Antibody Fv variants against an SCP2 sterol-binding domain

The starting design was an antibody Fv set against an SCP2 sterol-binding domain-containing protein from unclassified Candidatus Dadabacteria. All structures and effects described here are a model's predictions, plausible but untested by experiment.

Target: MLKDRLHIGFSETAEEEWNLIREKIGNGIELPLPDSGRWFEATLDGDNIKIEGAKLNVRPIMINPPETITFEDFKKVVDIYPDILKGGVQMMSGKLELQKTMTNFKYIFMLIYSLV

Starting design: VH: EVQLLESGGGLVQPGGSLRLSCAASGFTFSNYEMSWVRQAPGKGLEWVSSISDDGSDIYYADSVKGRFTISRDNSKNTLYLQMNSLRAEDTAVYYCARGYDYKRAIRNGYDVWGQGTTVTVSS VL: QAVLTQPASLSASPGASASLTCTLRSGINVRLYHIYWYQQKPGSPPQYLLRYFFDFSKQQGSGVPSRFSGSKDASANAGILLISGLQSEDEADYYCMIAHRKSHVFGGGTKLTVL

The two are predicted to dock like this:
């Protein structure tokens, strides 16, 4: 919890975290969903991040069309990220209010968890 | 209850062929990824091949690509492994294992195993 | 370099704990993988013990005692199977497995002896 926050030292602005993640994505990265074990690919798409089914790993996520992550979406998740770790069981059950209205929430969570 | 039963093992000469079968019962076979895992005498576990619930995705270990063919018949609740061009190093107990539950998207691992069928490749 | 590395053997006393490691090859980050654990006794097929991704995504196998648990040591790039309150029936071979790329990969196995 505090250790996880200190792992990356949450910046004073969401922009710094966004830029770090985009740098680590580079030409593309594949990450798993912790609940299903299906994999997604994240690639840069202009100012946004595009989410598709993974190409290198078995069991890609089943999405069509691709999902888009905007900075505004990312900022909403960053603003509550410390509380997500405290409510991890609720997140895995889909009970966080933001999860109910944001289809790309899990992808943003995994980008933060894995890259930040 | 939930059971997997392998058959079709035996003694065969190098270069020969065998077809293994795995009969499934007690669960909805068509929802699951199925796999073959083998174990050479005195050795560890080695994954051989996997096939998705509807058969659309098939994966092989490098050691068997081009020689082995995995298939399934969901109407008969049966998994198959056609083994051609057999080599001495293919000698092992072959296990059928139930994997990923595609309906629930649950990573169960290989949570059900059969008892295995023995393949011996010897001159 | 093997994708998964396990020590060949480990000994521990009844009632103590054993910590079995499964180290991933450099470049394969343990944080991104479900680590599956299996127990195998002589003459029997393997049996599924548990899966661990992190504390909020894990699964105990059916009928597997709670004294078996999974974790990860990210600094060692390893999955860990902890067996507490060791009993004589825990003497067995233990395998880890991951699904990596288009393959399923087992470790070489650890023979646990309870002395």

Numbering is sequential along each chain. Binder residues are marked heavy or light, and all others belong to the target.

Light His34, Phe53, Phe54 and Ser57 surrounded target Pro34, with both phenylalanines also reaching target Tyr113. The light CDR3 backbone paired with target Asn57 and Val58. Heavy Glu33 formed a salt bridge with target Arg59, while heavy CDR3 lay along target Ser36 and Gly37.

1. Heavy Glu33Asp/light Ser57Gly changed the partner of target Arg59 and a serine hydrogen-bonded to the Pro34 backbone. For this pair, predicted binding was far lower than for the start. No reliable placement emerged, so the cause remained unclear.

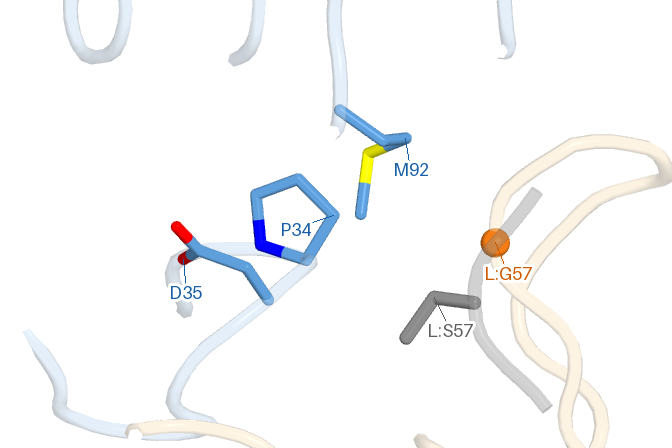
Light Ser57Gly is shown with the old side chain gray, the new residue orange, and target Pro34, Asp35 and Met92 blue. In every panel, a dashed line is a polar contact in that particular model; the description keeps to bonds found in a majority of the models.

2. Heavy Tyr100Phe/light Arg31Lys altered residues hydrogen-bonded to the backbones of target Ser36 and Tyr113, respectively. I'd call it neutral for predicted binding, and the start was retained. The phenylalanine lost the Ser36 bond but still lay against Arg59, while the lysine reproduced the arginine's contacts.

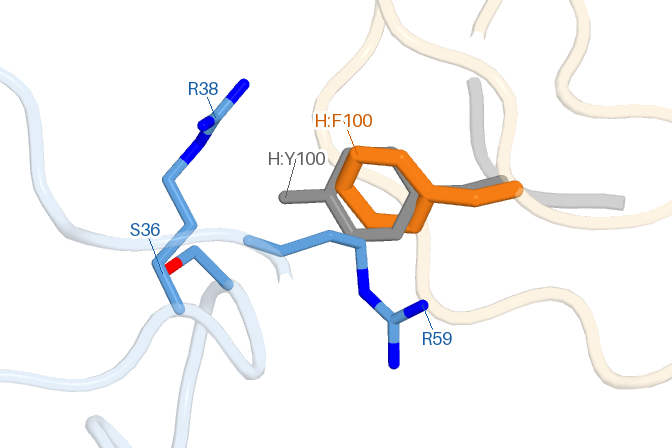
Heavy Tyr100Phe is shown with target Ser36, Arg38 and Arg59.

3. Light Phe53Leu/Ser57Ile replaced a ring touching target Pro32, Pro34 and Tyr113, along with the serine at Pro34. The variant was predicted to lose much of the start's affinity. Its position on the target was too uncertain to explain why.

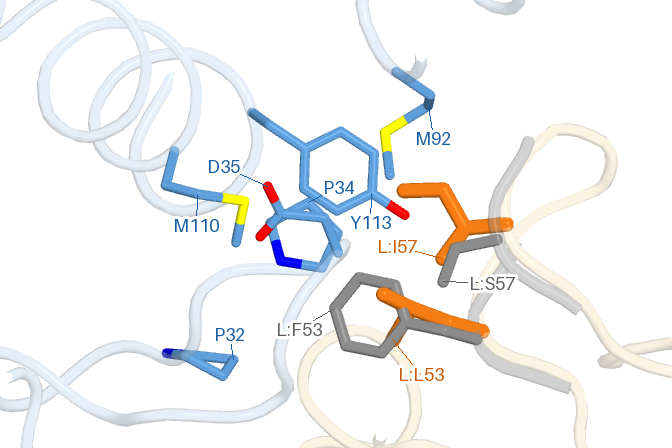
Light Phe53Leu/Ser57Ile is laid onto the earlier pose near target Pro32, Pro34 and Tyr113.

4. Light Arg31Lys/Ala99Ile changed the arginine on target Tyr113 and an alanine that grazed Arg59. This candidate was expected to bind far more avidly than the start and became the best design so far. The lysine kept the Tyr113 contacts, and the isoleucine only brushed Val58 and Arg59. Candidate 2 pointed indirectly to the isoleucine as the cause, but the contacts did not explain the gain.

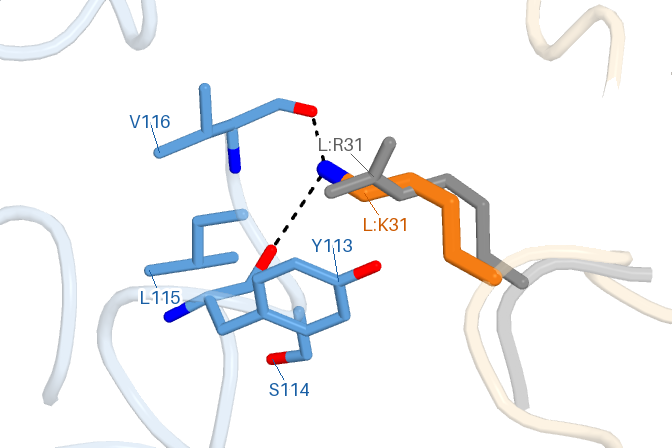
Light Arg31Lys is shown beside target Tyr113 through Val116.

5. Heavy Ala105Asp/light Lys102Phe replaced an alanine skimming target Asp35 and Ser36 and a lysine resting on Val58. Computed binding was higher than for candidate 4, and both changes were carried forward. The aspartate formed a salt bridge with Arg38, and the phenylalanine covered Leu56, Asn57 and Val58. Charge pairing, broader packing or both may have helped.

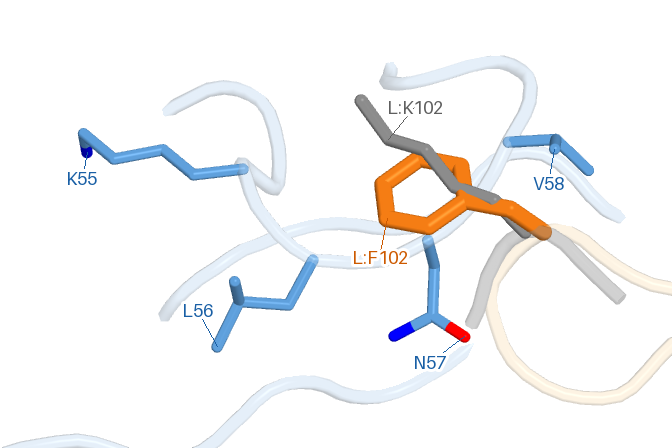
Light Lys102Phe is shown beside target Lys55 through Val58.

6. Light Phe53Arg/Arg101Phe changed the ring against target Pro32, Pro34, Met110 and Tyr113, and the residue whose backbone bonded to Asn57 and Val58. I'd call it a major loser in predicted binding against candidate 5. No dependable pose was found, though a charge would plausibly suit the ring's nonpolar surroundings poorly.

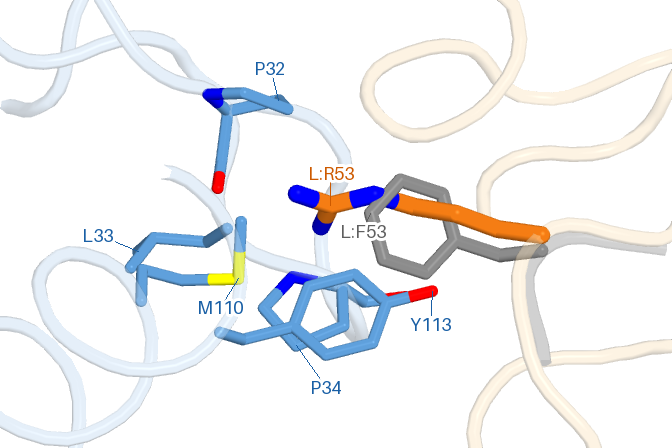
Light Phe53Arg is laid onto the earlier pose near target Pro32, Pro34, Met110 and Tyr113.

7. Light Arg51Ser/Phe54Val altered a framework residue at the fringe of target Pro34 and a ring contacting Pro34, Phe109 and Tyr113. The variant was predicted to keep roughly the affinity of candidate 5 and was not adopted. The serine made no lasting contact, and the valine met Val89 and Tyr113. Light Phe56 picked up target Pro34 and Phe109, perhaps compensating.

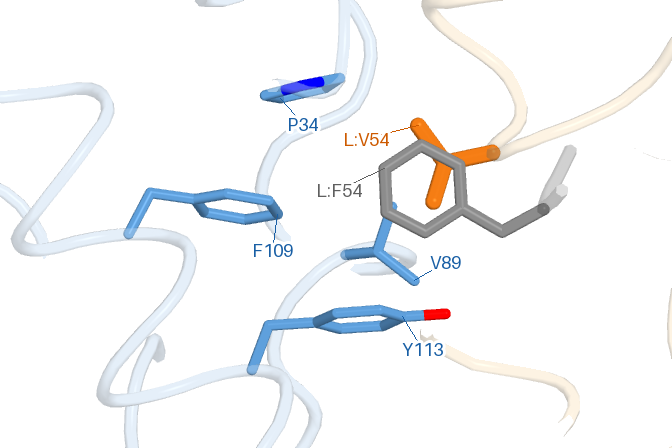
Light Phe54Val is shown with target Pro34, Val89, Phe109 and Tyr113.

8. Heavy Arg107Tyr/light Ser57Phe replaced residues hydrogen-bonded to the backbones of target Gly37 and Pro34. It was expected to bind far less avidly than candidate 5. Both bonds disappeared, and the tyrosine hardly reached the target. The phenylalanine met Pro34, Asp35 and Phe109, but light Phe54 came off target Pro34, suggesting crowding.

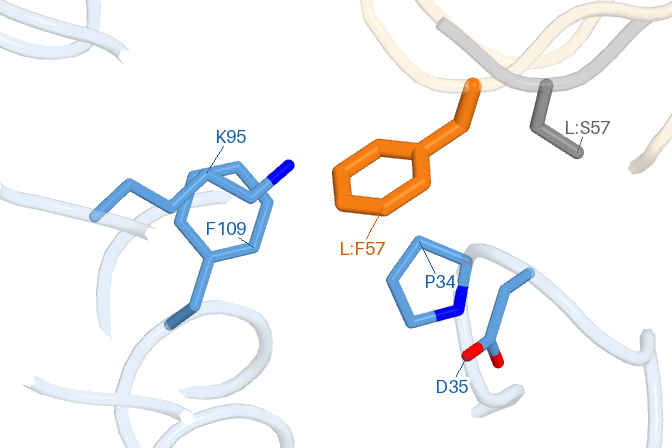
Light Ser57Phe is shown with target Pro34, Asp35, Lys95 and Phe109.

9. Heavy Arg107Pro removed the arginine that bonded to target Gly37 and sat near Arg59. For this change, modelled binding was higher than for candidate 5, making it the best design so far. The proline nestled against Ser36 and Gly37, and heavy Tyr100 gained packing on target Ser36. Relief of charge repulsion with a compact fit probably outweighed the lost hydrogen bond; the earlier tyrosine had removed the charge without packing well.

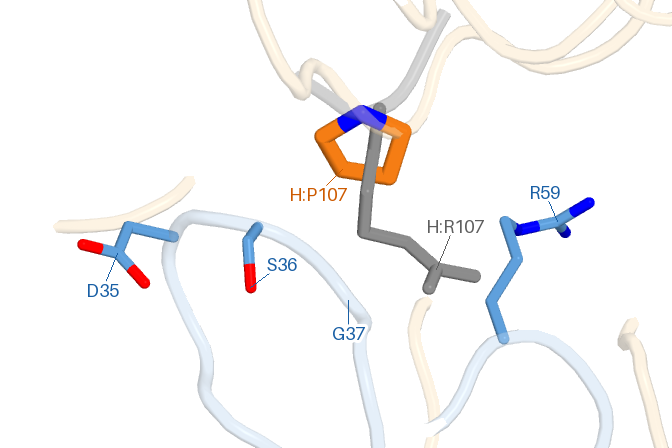
Heavy Arg107Pro is shown with target Ser36, Gly37 and Arg59.

10. Light Lys31Tyr/Arg101Asn changed the lysine bonded to target Tyr113 and the arginine paired with Asn57 and Val58. I'd call it a loser for predicted binding beside candidate 9. The asparagine kept the pairing and added a bond to the Leu56 backbone. However, the tyrosine touched Tyr113 without bonding, and light His34 lost a hydrogen bond to target Pro34, which may have cost more.

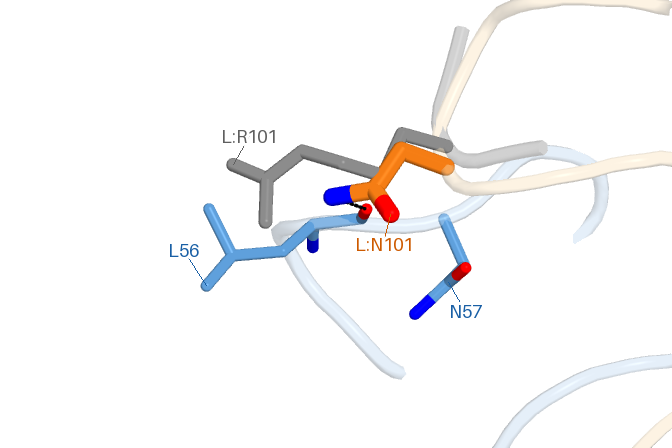
Light Arg101Asn is shown with target Leu56 and Asn57.

11. Light His34Ser/Ser57Leu replaced residues that each touched target Pro34 and bonded to its backbone. The variant was predicted to lose a great deal of affinity relative to candidate 9. The new serine had no stable contact, and the leucine lay against Pro34 and Asp35 without bonding. Light Phe54 also left target Pro34, so the grip on that proline probably loosened.

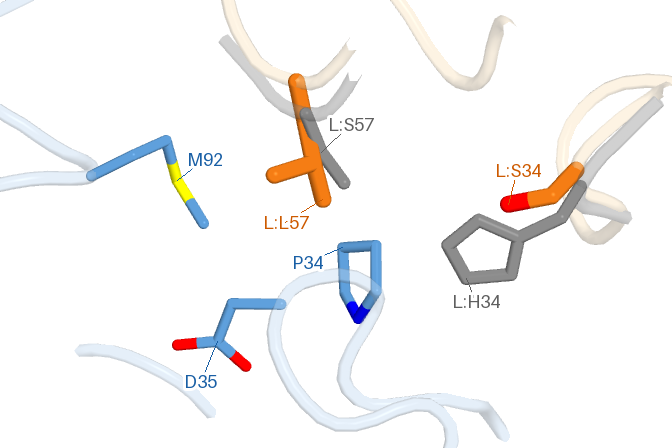
Light His34Ser/Ser57Leu is shown near target Pro34, Asp35 and Met92, with the old binder laid onto the new pose.

12. Heavy Tyr100Leu/light Arg101Leu altered the ring spanning target Ser36 and Arg59 and the backbone partner of Asn57 and Val58. It was expected to bind less avidly than candidate 9. The Ser36 and Asn57 bonds vanished. Target Arg59 lost heavy Glu33 and heavy Tyr102 and paired with heavy Asp105, possibly a poorer arrangement.

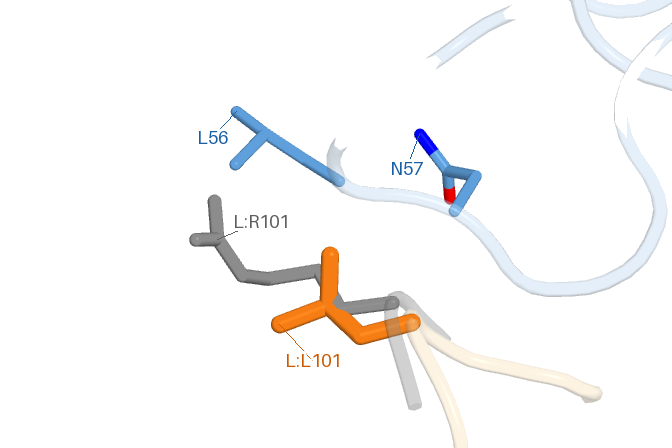
Light Arg101Leu is shown with target Leu56 and Asn57.

13. Light Ser57Val/Arg101Gln changed the serine bonded to target Pro34 and the arginine alongside Asn57 and Val58. Predicted binding was steady, and candidate 9 stayed. The glutamine preserved the backbone pairing. The valine touched Pro34 and Asp35 without the hydrogen bond, suggesting that a small residue could manage without it.

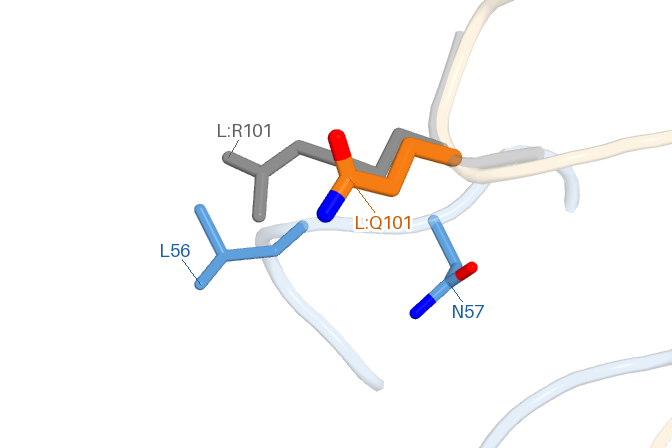
Light Arg101Gln is shown with target Leu56 and Asn57.

14. Light Ile99Val trimmed a side chain in faint contact with target Val58 and Arg59. I'd call it neutral for computed binding, and candidate 9 was retained. The valine grazed the same residues, so either branched side chain seemed adequate.

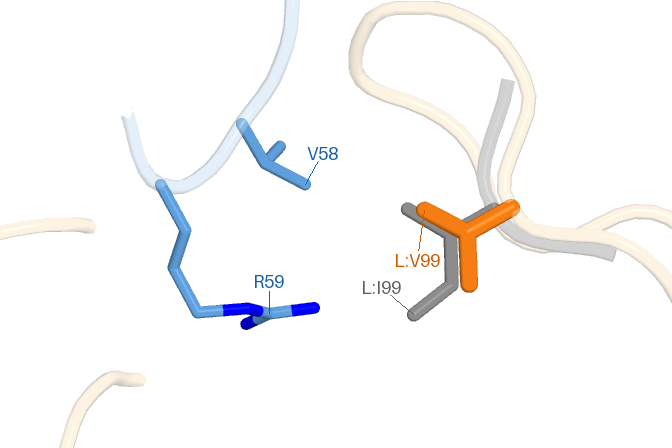
Light Ile99Val is shown with target Val58 and Arg59.

15. Light Arg101Gln, alone this time, replaced the partner of target Asn57 and Val58. The variant was predicted to keep about the affinity of candidate 9 and was not carried forward. The bonds persisted, presumably because they came from the main chain and needed no charge.

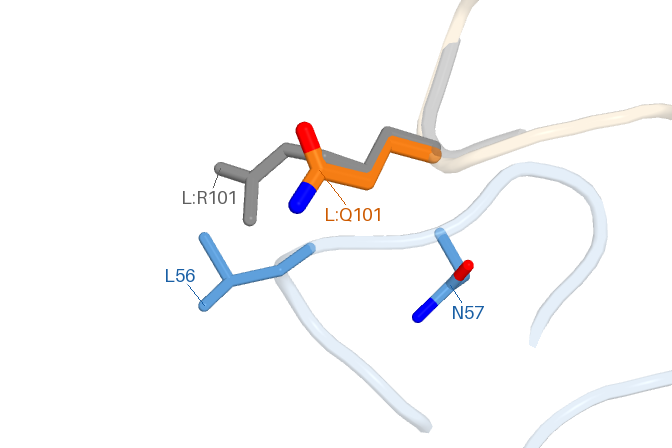
Light Arg101Gln alone is shown with target Leu56 and Asn57.

16. Heavy Tyr100Ser/light Phe54Met removed the ring on target Ser36 and Arg59 and the ring among Pro34, Val89, Met92, Phe109 and Tyr113. It was expected to bind less avidly than candidate 9. The serine lost Ser36, and the methionine lost Pro34 and Met92. Target Arg59 again switched from heavy Glu33 to heavy Asp105, hinting that the tyrosine helped organize that site.

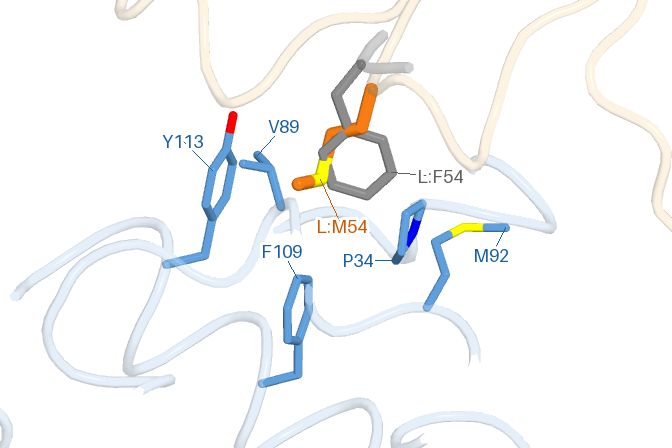
Light Phe54Met is shown with target Pro34, Val89, Met92, Phe109 and Tyr113.

17. Heavy Tyr100Ser/Asp105Trp replaced the same tyrosine and the aspartate paired with target Arg38. For this pair, predicted binding was far lower than for candidate 9. The serine bonded to Arg59, while heavy Tyr102 stopped doing so. The tryptophan lay on target Ser36 and Arg38 but could form no salt bridge, which likely compounded the loss of the tyrosine.

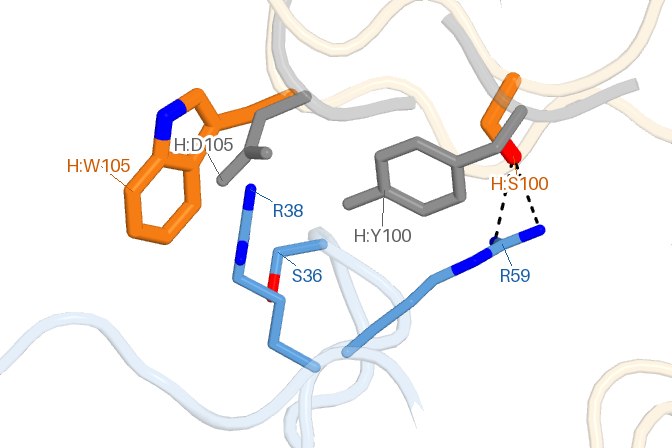
Heavy Tyr100Ser/Asp105Trp is shown with target Ser36, Arg38 and Arg59.

Candidate 9 was the best overall, with a confidently modelled interface and predicted binding far above the start. It carried heavy Ala105Asp/Arg107Pro and light Arg31Lys/Ala99Ile/Lys102Phe.

Final design: VH: EVQLLESGGGLVQPGGSLRLSCAASGFTFSNYEMSWVRQAPGKGLEWVSSISDDGSDIYYADSVKGRFTISRDNSKNTLYLQMNSLRAEDTAVYYCARGYDYKRDIPNGYDVWGQGTTVTVSS VL: QAVLTQPASLSASPGASASLTCTLRSGINVKLYHIYWYQQKPGSPPQYLLRYFFDFSKQQGSGVPSRFSGSKDASANAGILLISGLQSEDEADYYCMIIHRFSHVFGGGTKLTVL

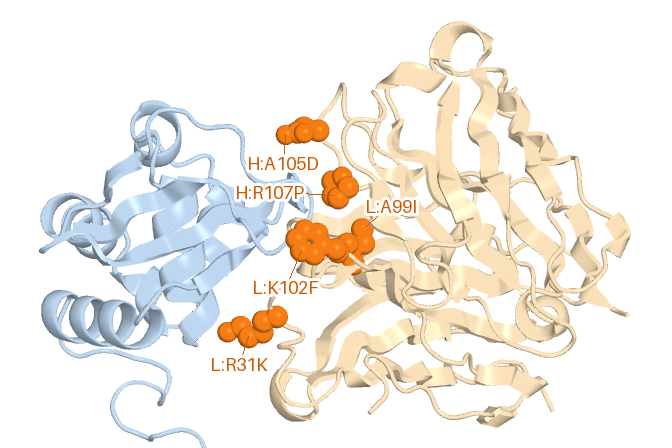
The final complex is shown with the target pale blue, the binder pale orange and side chains differing from the start as orange spheres.

The predictions favor a close enclosure of target Pro34 and the neighboring nonpolar surface, built from light His34, Phe53, Phe54 and Phe56, with a small serine or valine at light 57. Valine was tolerated at light 54 in one pairing. Lysine or arginine at light 31 can bond to the target Tyr113 backbone.

Around target Arg38 and Arg59, they favor the acids heavy Glu33 and Asp105, the rings of heavy Tyr100 and Tyr102, and a compact, uncharged proline at heavy 107, the only gain traced to a single change. Along target Leu56 to Val58, they favor backbone pairing through arginine or glutamine at light 101, flanked by isoleucine or valine at light 99 and phenylalanine at light 102.

They disfavor arginine at heavy 107, close to target Arg59. On the less certain evidence of paired changes, they also disfavor glycine or bulky residues at light 57, nonaromatic residues at heavy 100 or light 53, and removal of light His34 or heavy Asp105.